Side-chain edits at the interface of a minibinder and a DUF218 domain

The target is a DUF218 domain-containing protein from Cyanobacteriota.

Target sequence: MLGLALLWLSRGWWWPAPPPAQLILVLGGDLARERRAAELAQQRGLPVVVSGGSNPEYAQWLFEQRQGLPPGQVQLDYRARDTLSNFTSLVDDLRRARIRHALLVTSSDHMERALLVGRIVAGSRGIHLTPVPVDCGDRCVPEGRRKVWSDGLRAALWVLSGRDLRGWAAAHLPGWLGPDGDPGSVPDRAER

Starting minibinder: QEYRNYNWFAYVDPDDPEAKERVLREAERIYERLKRKYAGDANVTLSVEELDPNRIFVQIKAW

In silico complex, binder last:
């Protein structure tokens, strides 16, 4: 029954809430997101995964030195290049670690798109996401509806095609699915 | 859309009263340049944090 399979694959989206949150998942952006996650981790005693965050030296200072979290409570992941890949790069790792419930930390202006994409991707793996928005105040930047729907569709296509099909296309059609050949553009302080 | 995170540490002499201002001025200059580069395509945010008297962290992120 195709309908029952779709219900099962989407169970993380609509299924009754699982046990209390087990993990804090932070989507990198404004530094306030990482700061809020550090506070939450200390308060709740939860591990943190930072996807697409600032950099390792800043994160080590923030989480370990400033906030006093023990080493190993925070994991940093820099594979993500966009909202979709924040989830697709991590979701199987989270499932293997038996995470069923994560707090999703991102800014309030980004939360709608992040939750849509995250609930499609993480929900397909039985992972519930509870939003923890971080106020961006005057720095909030509205996101276009086209970007939200486009990312939602990409997430749905990822669920239907599976990670292996996407990996196959990238390996055999390396420029077609969005090449990863654009070099990092860190400004050279001496030249820029 | 693929976007970038530009971040670096600026190391300042705490005995130089203008060192921090020079760092902030350079960061703002780069920020305005990137805002123009990504105008219409991405949102650009400048974040600054002073870790200690010698270290300032600067991040400019487009998404």

All structures and effects on binding described here are computed, not measured.

The first trial combines Ile30Tyr with Leu51Val and is predicted to be neutral, so the starting design stays. On the binder's helix, Tyr30 adds a hydrogen bond to the backbone of target Arg192, which isoleucine only grazed. On its second strand, Val51 rests against target Tyr58 and Trp61 as leucine did, suggesting that a smaller hydrophobic side chain can cover these rings.

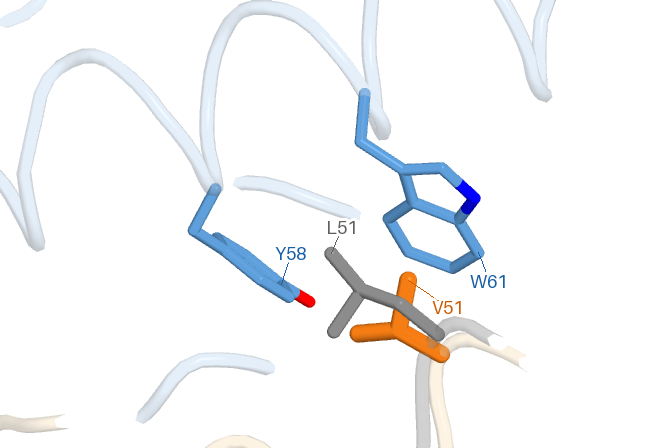
Leu51Val beside target Tyr58 and Trp61, with the old side chain gray, the new one orange and target residues blue. The close-ups each come from a single predicted structure, whose polar contacts are dashed; the text counts only contacts that most of the models share.

With Tyr3Phe and Asn7Gln, the modelled interaction gets stronger, and this becomes the best design so far. The binder settles differently. Its loop residue Tyr3 had hardly reached target Arg81, whereas Phe3 lies against Ala80, Arg81, Asp82 and Asn86 and forms a backbone-to-backbone hydrogen bond with Arg81. On the first strand, Asn7 bonded to target Asn55 and the Ser54 backbone; the longer Gln7 touches both residues and bonds to the Asn55 backbone. Either edit could account for the gain.

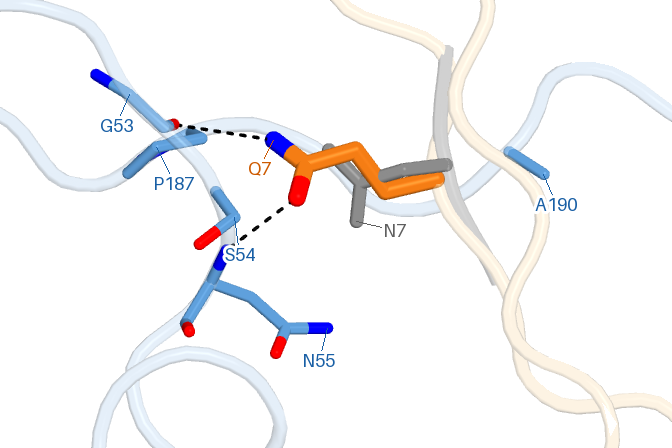
Asn7Gln with target Gly53, Ser54, Asn55, Pro187 and Ala190.

Tyr6Asn together with Gln7Leu is predicted to bind far worse and is dropped. Binder Asn6 gives up the tyrosine's contact with target Ala190. Leu7 still touches target Asn55, but its hydrocarbon side chain cannot replace glutamine's hydrogen bond. The binder also moves, parting its Phe3 from target Ala80 and Arg81. These losses plausibly add up, although their shares are unknown.

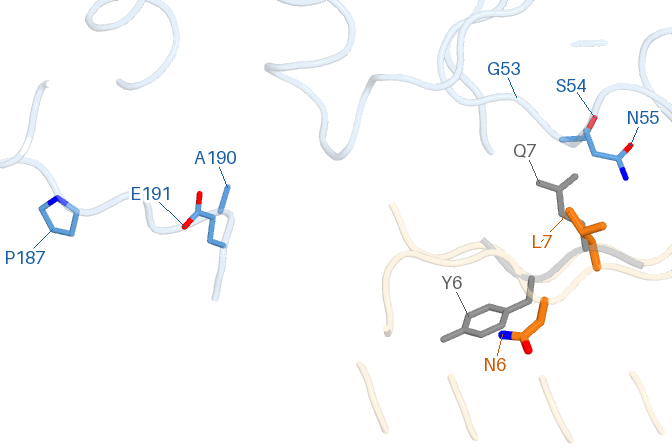
Gln7Leu and Tyr6Asn near target Ser54, Asn55, Pro187 and Ala190.

Gln7Arg with Lys37Leu comes out far behind in the prediction and is set aside. No reliable bound arrangement emerges, so there are no new contacts to examine. Arginine brings length and charge to where glutamine met target Ser54 and Asn55, while the binder's helix residue Lys37 had no lasting contact with the target. The cause remains unresolved.

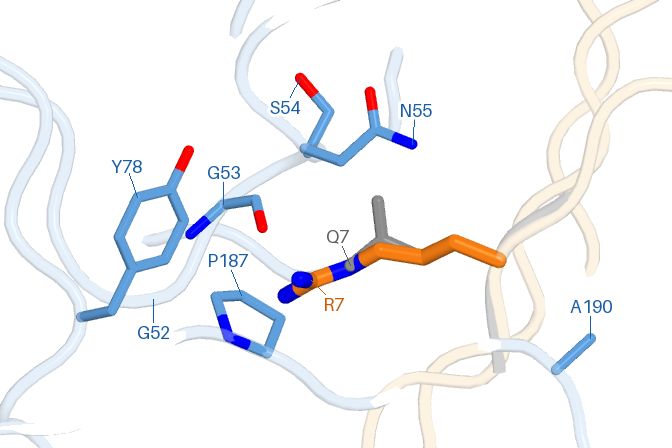
Gln7Arg, overlaid on the earlier design's pose, near target Gly53, Ser54 and Asn55.

The variant carrying Glu49Tyr and Leu51Gln is a much poorer predicted binder and is not kept. It too cannot be placed on the target with confidence. Glu49, on the binder's second strand, had formed salt bridges with target Arg35 and Arg66, hydrogen-bonded to Tyr58 and lain against Tyr58 and Trp61. Tyrosine lacks the charge to pair with those arginines, and Gln51 puts a polar amide where leucine covered the same rings. Both changes could contribute.

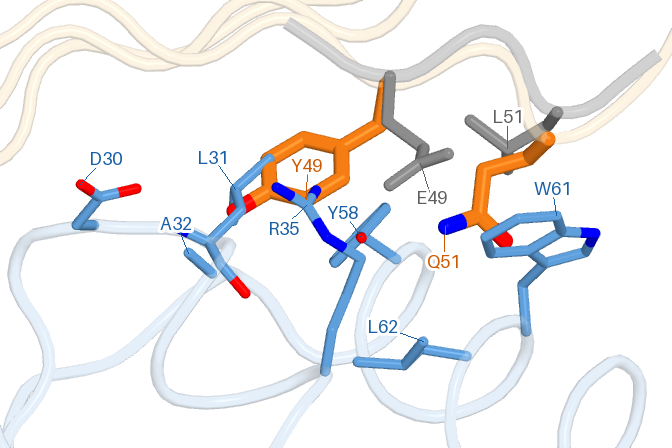
Glu49Tyr and Leu51Gln, overlaid on the earlier design's pose, near target Arg35, Tyr58 and Trp61.

Gln7Arg returns with Phe57Tyr, and the pair is predicted to be deleterious, leaving the best design so far unchanged. This time binder Arg7 finds partners, bonding to the backbones of target Gly53 and Val186 and forming a salt bridge with Asp188. On the third strand, Tyr57 keeps phenylalanine's contacts with target Leu31, Ser54, Asn55 and Tyr58 and adds a bond to the Asn55 backbone. However, binder Trp8, Thr45 and Gln59 lose touch with target Ala190, Asp30 and Leu31, respectively. New polar bonds may not repay their cost in displaced water and lost packing.

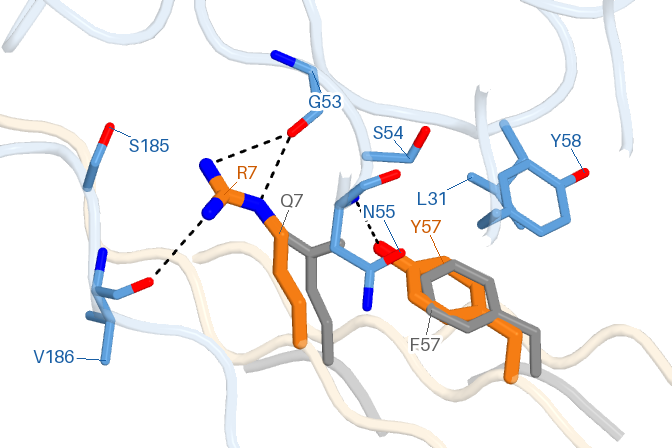
Gln7Arg and Phe57Tyr with target Leu31, Gly53, Ser54, Asn55, Tyr58 and Val186.

The modelled interaction gets weaker with Phe9Trp and Leu34Phe, and neither is retained. Trp9, on the binder's first strand, keeps phenylalanine's contacts with target Glu57 and Tyr58 and adds a hydrogen bond to Glu57. Yet the binder repositions: its Arg55 loses a salt bridge to Glu57, and its Leu51 leaves Tyr58. The larger ring may disturb its neighbors. Helix position 34 stays clear of the target with either residue, though an indirect effect is possible.

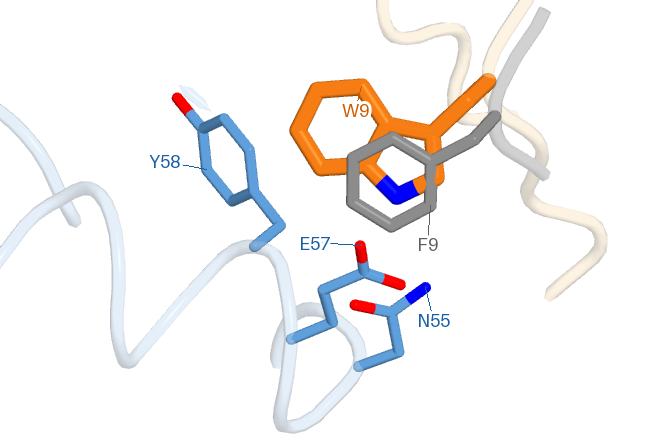
Phe9Trp beside target Asn55, Glu57 and Tyr58.

Asp41Glu, tried alone, is predicted to bind worse and is discarded. This binder loop residue only brushes target Lys147 at either length. Elsewhere, binder Glu26 gains a salt bridge to target Arg189, and binder Gln59 a bond to the target's Gly29 backbone. The contacts do not explain the decline.

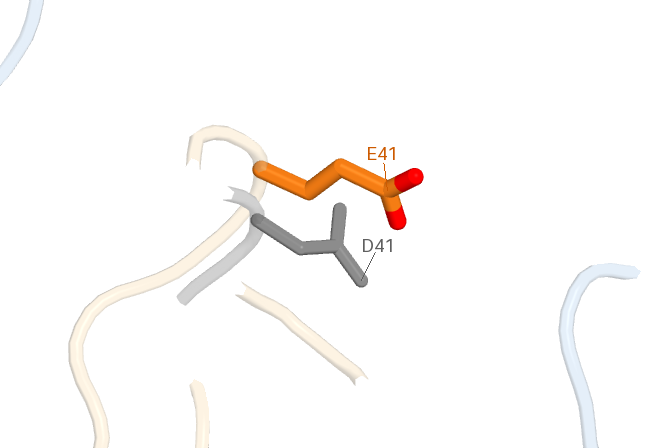
Asp41Glu, with no target residue near enough to be drawn.

Gln59Met is predicted to be beneficial and joins the best design so far. On the binder's third strand, glutamine leaned only on target Leu31, while methionine fits against Gly29, Asp30, Leu31 and Ser54. Farther away, binder Lys37 gains a salt bridge to target Asp182, and binder Trp8 leaves target Ala190. As the sole edit, methionine earns the credit, probably because its flexible, nonpolar chain follows this surface closely without burying an amide that needs partners.

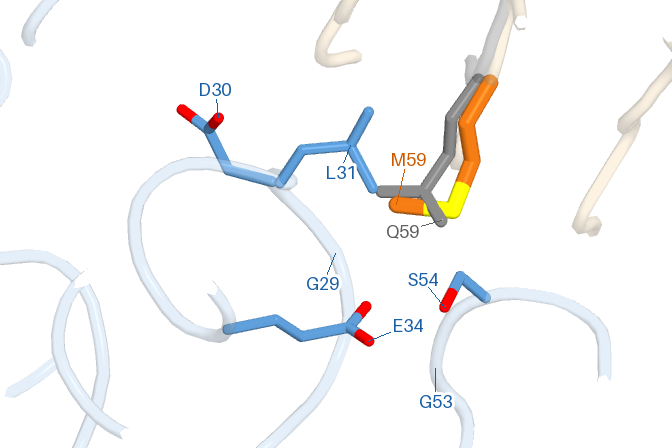
Gln59Met with target Gly29, Asp30, Leu31 and Ser54, the old binder overlaid on the new pose.

Lys61Ala and Trp63Gln come out ahead in the prediction, and both are carried forward. Binder Lys61, on the third strand, had bonded to the backbones of target Gly28 and Gly52; alanine simply sits against Gly29. At the binder's end, Gln63 gives up tryptophan's contact with target His110 but hydrogen-bonds to Arg33 and the Gly28 backbone, while its own backbone keeps a bond to Lys147 and adds one to Arg113. Binder Asn5 now bonds to the target's Gly52 backbone. Removing lysine may make room for these neutral partners and ease repulsion from nearby arginines, but the edits are not tested apart.

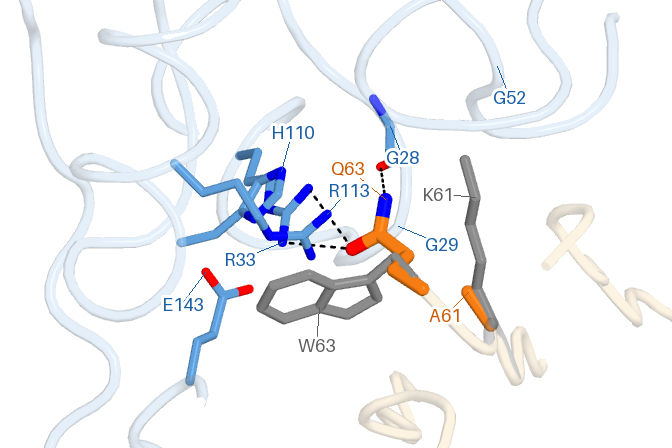
Trp63Gln and Lys61Ala with target Gly28, Gly29, Arg33, Gly52, His110 and Arg113.

Phe9Tyr with Glu49Phe is predicted to be strongly deleterious and goes no further. Binder Phe49 lies against target Tyr58, Trp61 and Arg66, but the salt bridges to Arg35 and Arg66 and the hydrogen bond to Tyr58 are gone. Binder Tyr9 only skims target Glu57 and Tyr58, which phenylalanine met closely. Both aromatic replacements of Glu49 accompany large predicted losses, suggesting that its charge matters, although each comes with a second edit.

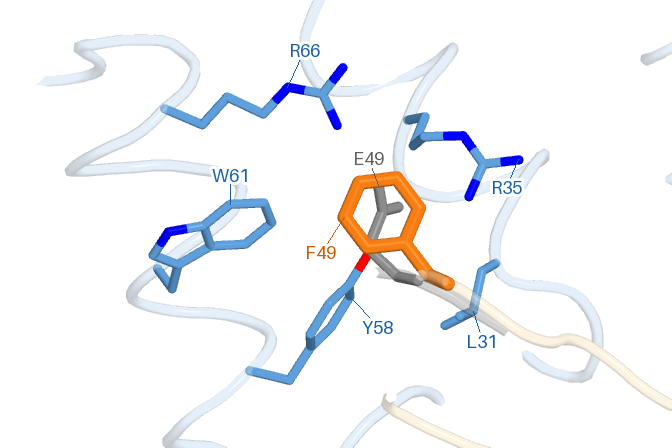
Glu49Phe among target Leu31, Arg35, Tyr58, Trp61 and Arg66.

Phe3Asn and Leu51Val leave predicted binding about the same, and the best design so far stands. Binder Val51 again preserves the contacts with target Tyr58 and Trp61. Asn3 has no persistent partner, giving up phenylalanine's hold on target Arg81, Asp82 and Asn86. That so much contact can vanish with little effect suggests that Phe3 is dispensable at this stage, unless valine compensates.

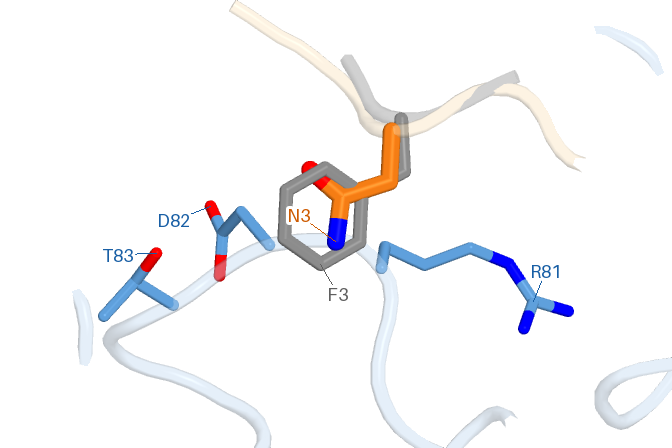
Phe3Asn near target Arg81, Asp82 and Thr83, the old binder overlaid on the new pose.

Phe3Leu paired with Arg55Gln gives a poorer predicted binder and is not adopted. Binder Leu3 leaves the patch around target Arg81 and just grazes Asp182. On the third strand, uncharged Gln55 loses arginine's salt bridge to target Glu57. The binder slides, breaking its bonds from Asn5 to target Gly52 and from Ser47 to target Asp30. Since the previous trial tolerated losing the Phe3 contacts, the missing salt bridge is the likelier cause, though this is an inference.

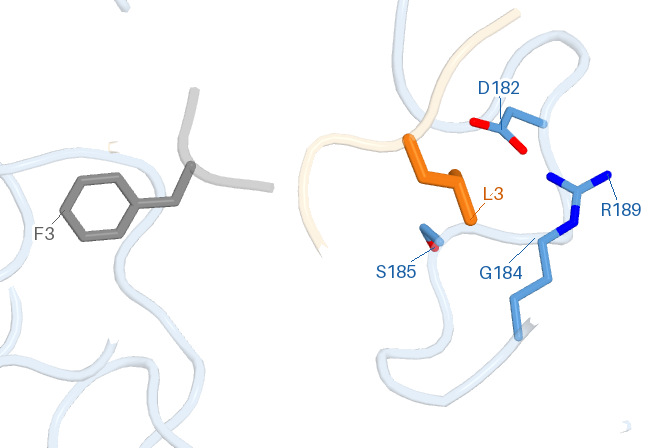
Phe3Leu near target Asp182, Gly184, Ser185 and Arg189, the old binder overlaid on the new pose.

Under Phe9Ile and Asn43Ala, the modelled interaction gets weaker, so both are left out. Binder Ile9 retains contact with target Glu57 but not Tyr58, while Ala43, in a loop, touches target Val141 as asparagine did. The binder shifts, and its Ser47 loses the bond to target Asp30. A branched side chain may be a poor substitute for a flat ring against Tyr58.

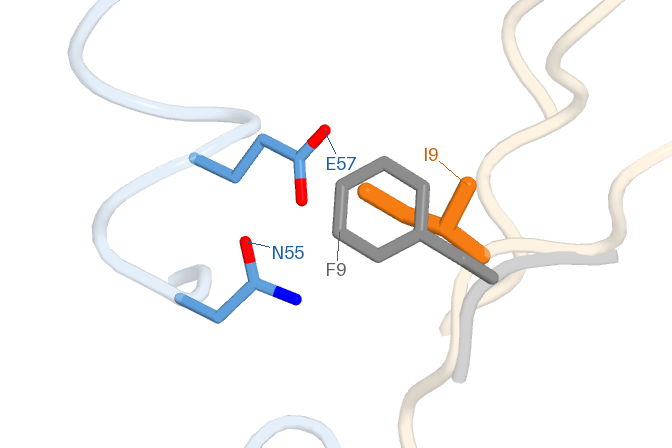
Phe9Ile beside target Asn55 and Glu57, the old binder overlaid on the new pose.

Leu46Phe and Val48Ala, both on the binder's second strand, are predicted to be neutral and are not taken up. Phe46 loses the backbone hydrogen bond that Leu46 made to target Arg139, and position 48 is marginal to target Leu31 before and after. Hydrogen bonds from binder Ser47 to target Asp30 and from binder Glu49 to target Tyr58 also disappear. A new salt bridge between binder Glu28 and target Arg139 may help offset these losses.

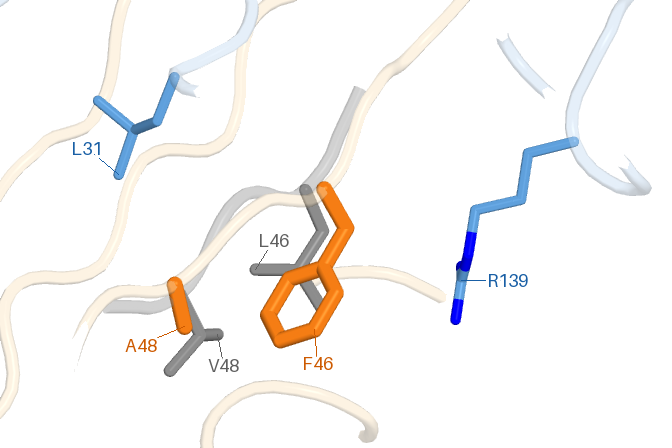
Val48Ala and Leu46Phe near target Leu31 and Arg139.

The best design overall carries Tyr3Phe, Asn7Gln, Gln59Met, Lys61Ala and Trp63Gln. It is predicted to bind far better than the starting design, with a confidently modelled interface.

Final minibinder: QEFRNYQWFAYVDPDDPEAKERVLREAERIYERLKRKYAGDANVTLSVEELDPNRIFVMIAAQ

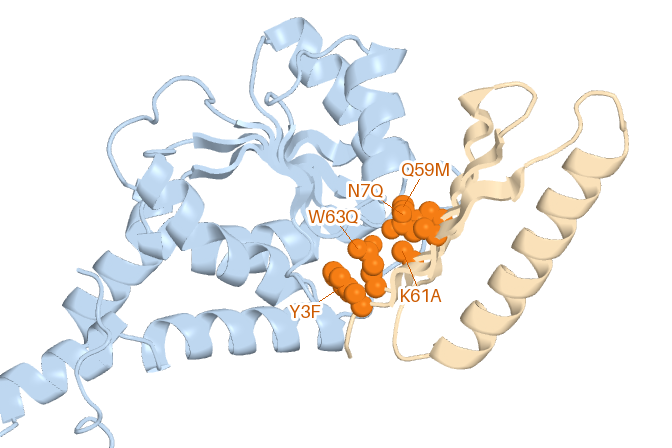
The final complex, with the target pale blue, the binder pale orange and side chains that differ from the start as orange spheres.

For this target, the predictions favor a binder sheet with a nonpolar center flanked by matched charges. Binder Phe9, Phe57 and Leu51, for which valine also appears to serve, cover the region of target Tyr58, while Met59 fits against target Gly29 through Leu31 and Ser54. An acid at binder position 49 meets target Arg35 and Arg66, and a base at position 55 meets target Glu57. Glutamine is favored at binder position 7, beside the target's Asn55 backbone, as is a small residue at 61 paired with glutamine at 63, near target Gly28 and Arg33. Binder position 3 appears more forgiving.

The predictions discourage aromatic residues at binder position 49, loss of charge at 55, leucine or arginine at 7, and tryptophan, tyrosine or isoleucine at 9, although all of these come from paired edits. They also weigh against glutamate at 41, and against chasing extra hydrogen bonds at the expense of neighboring contacts.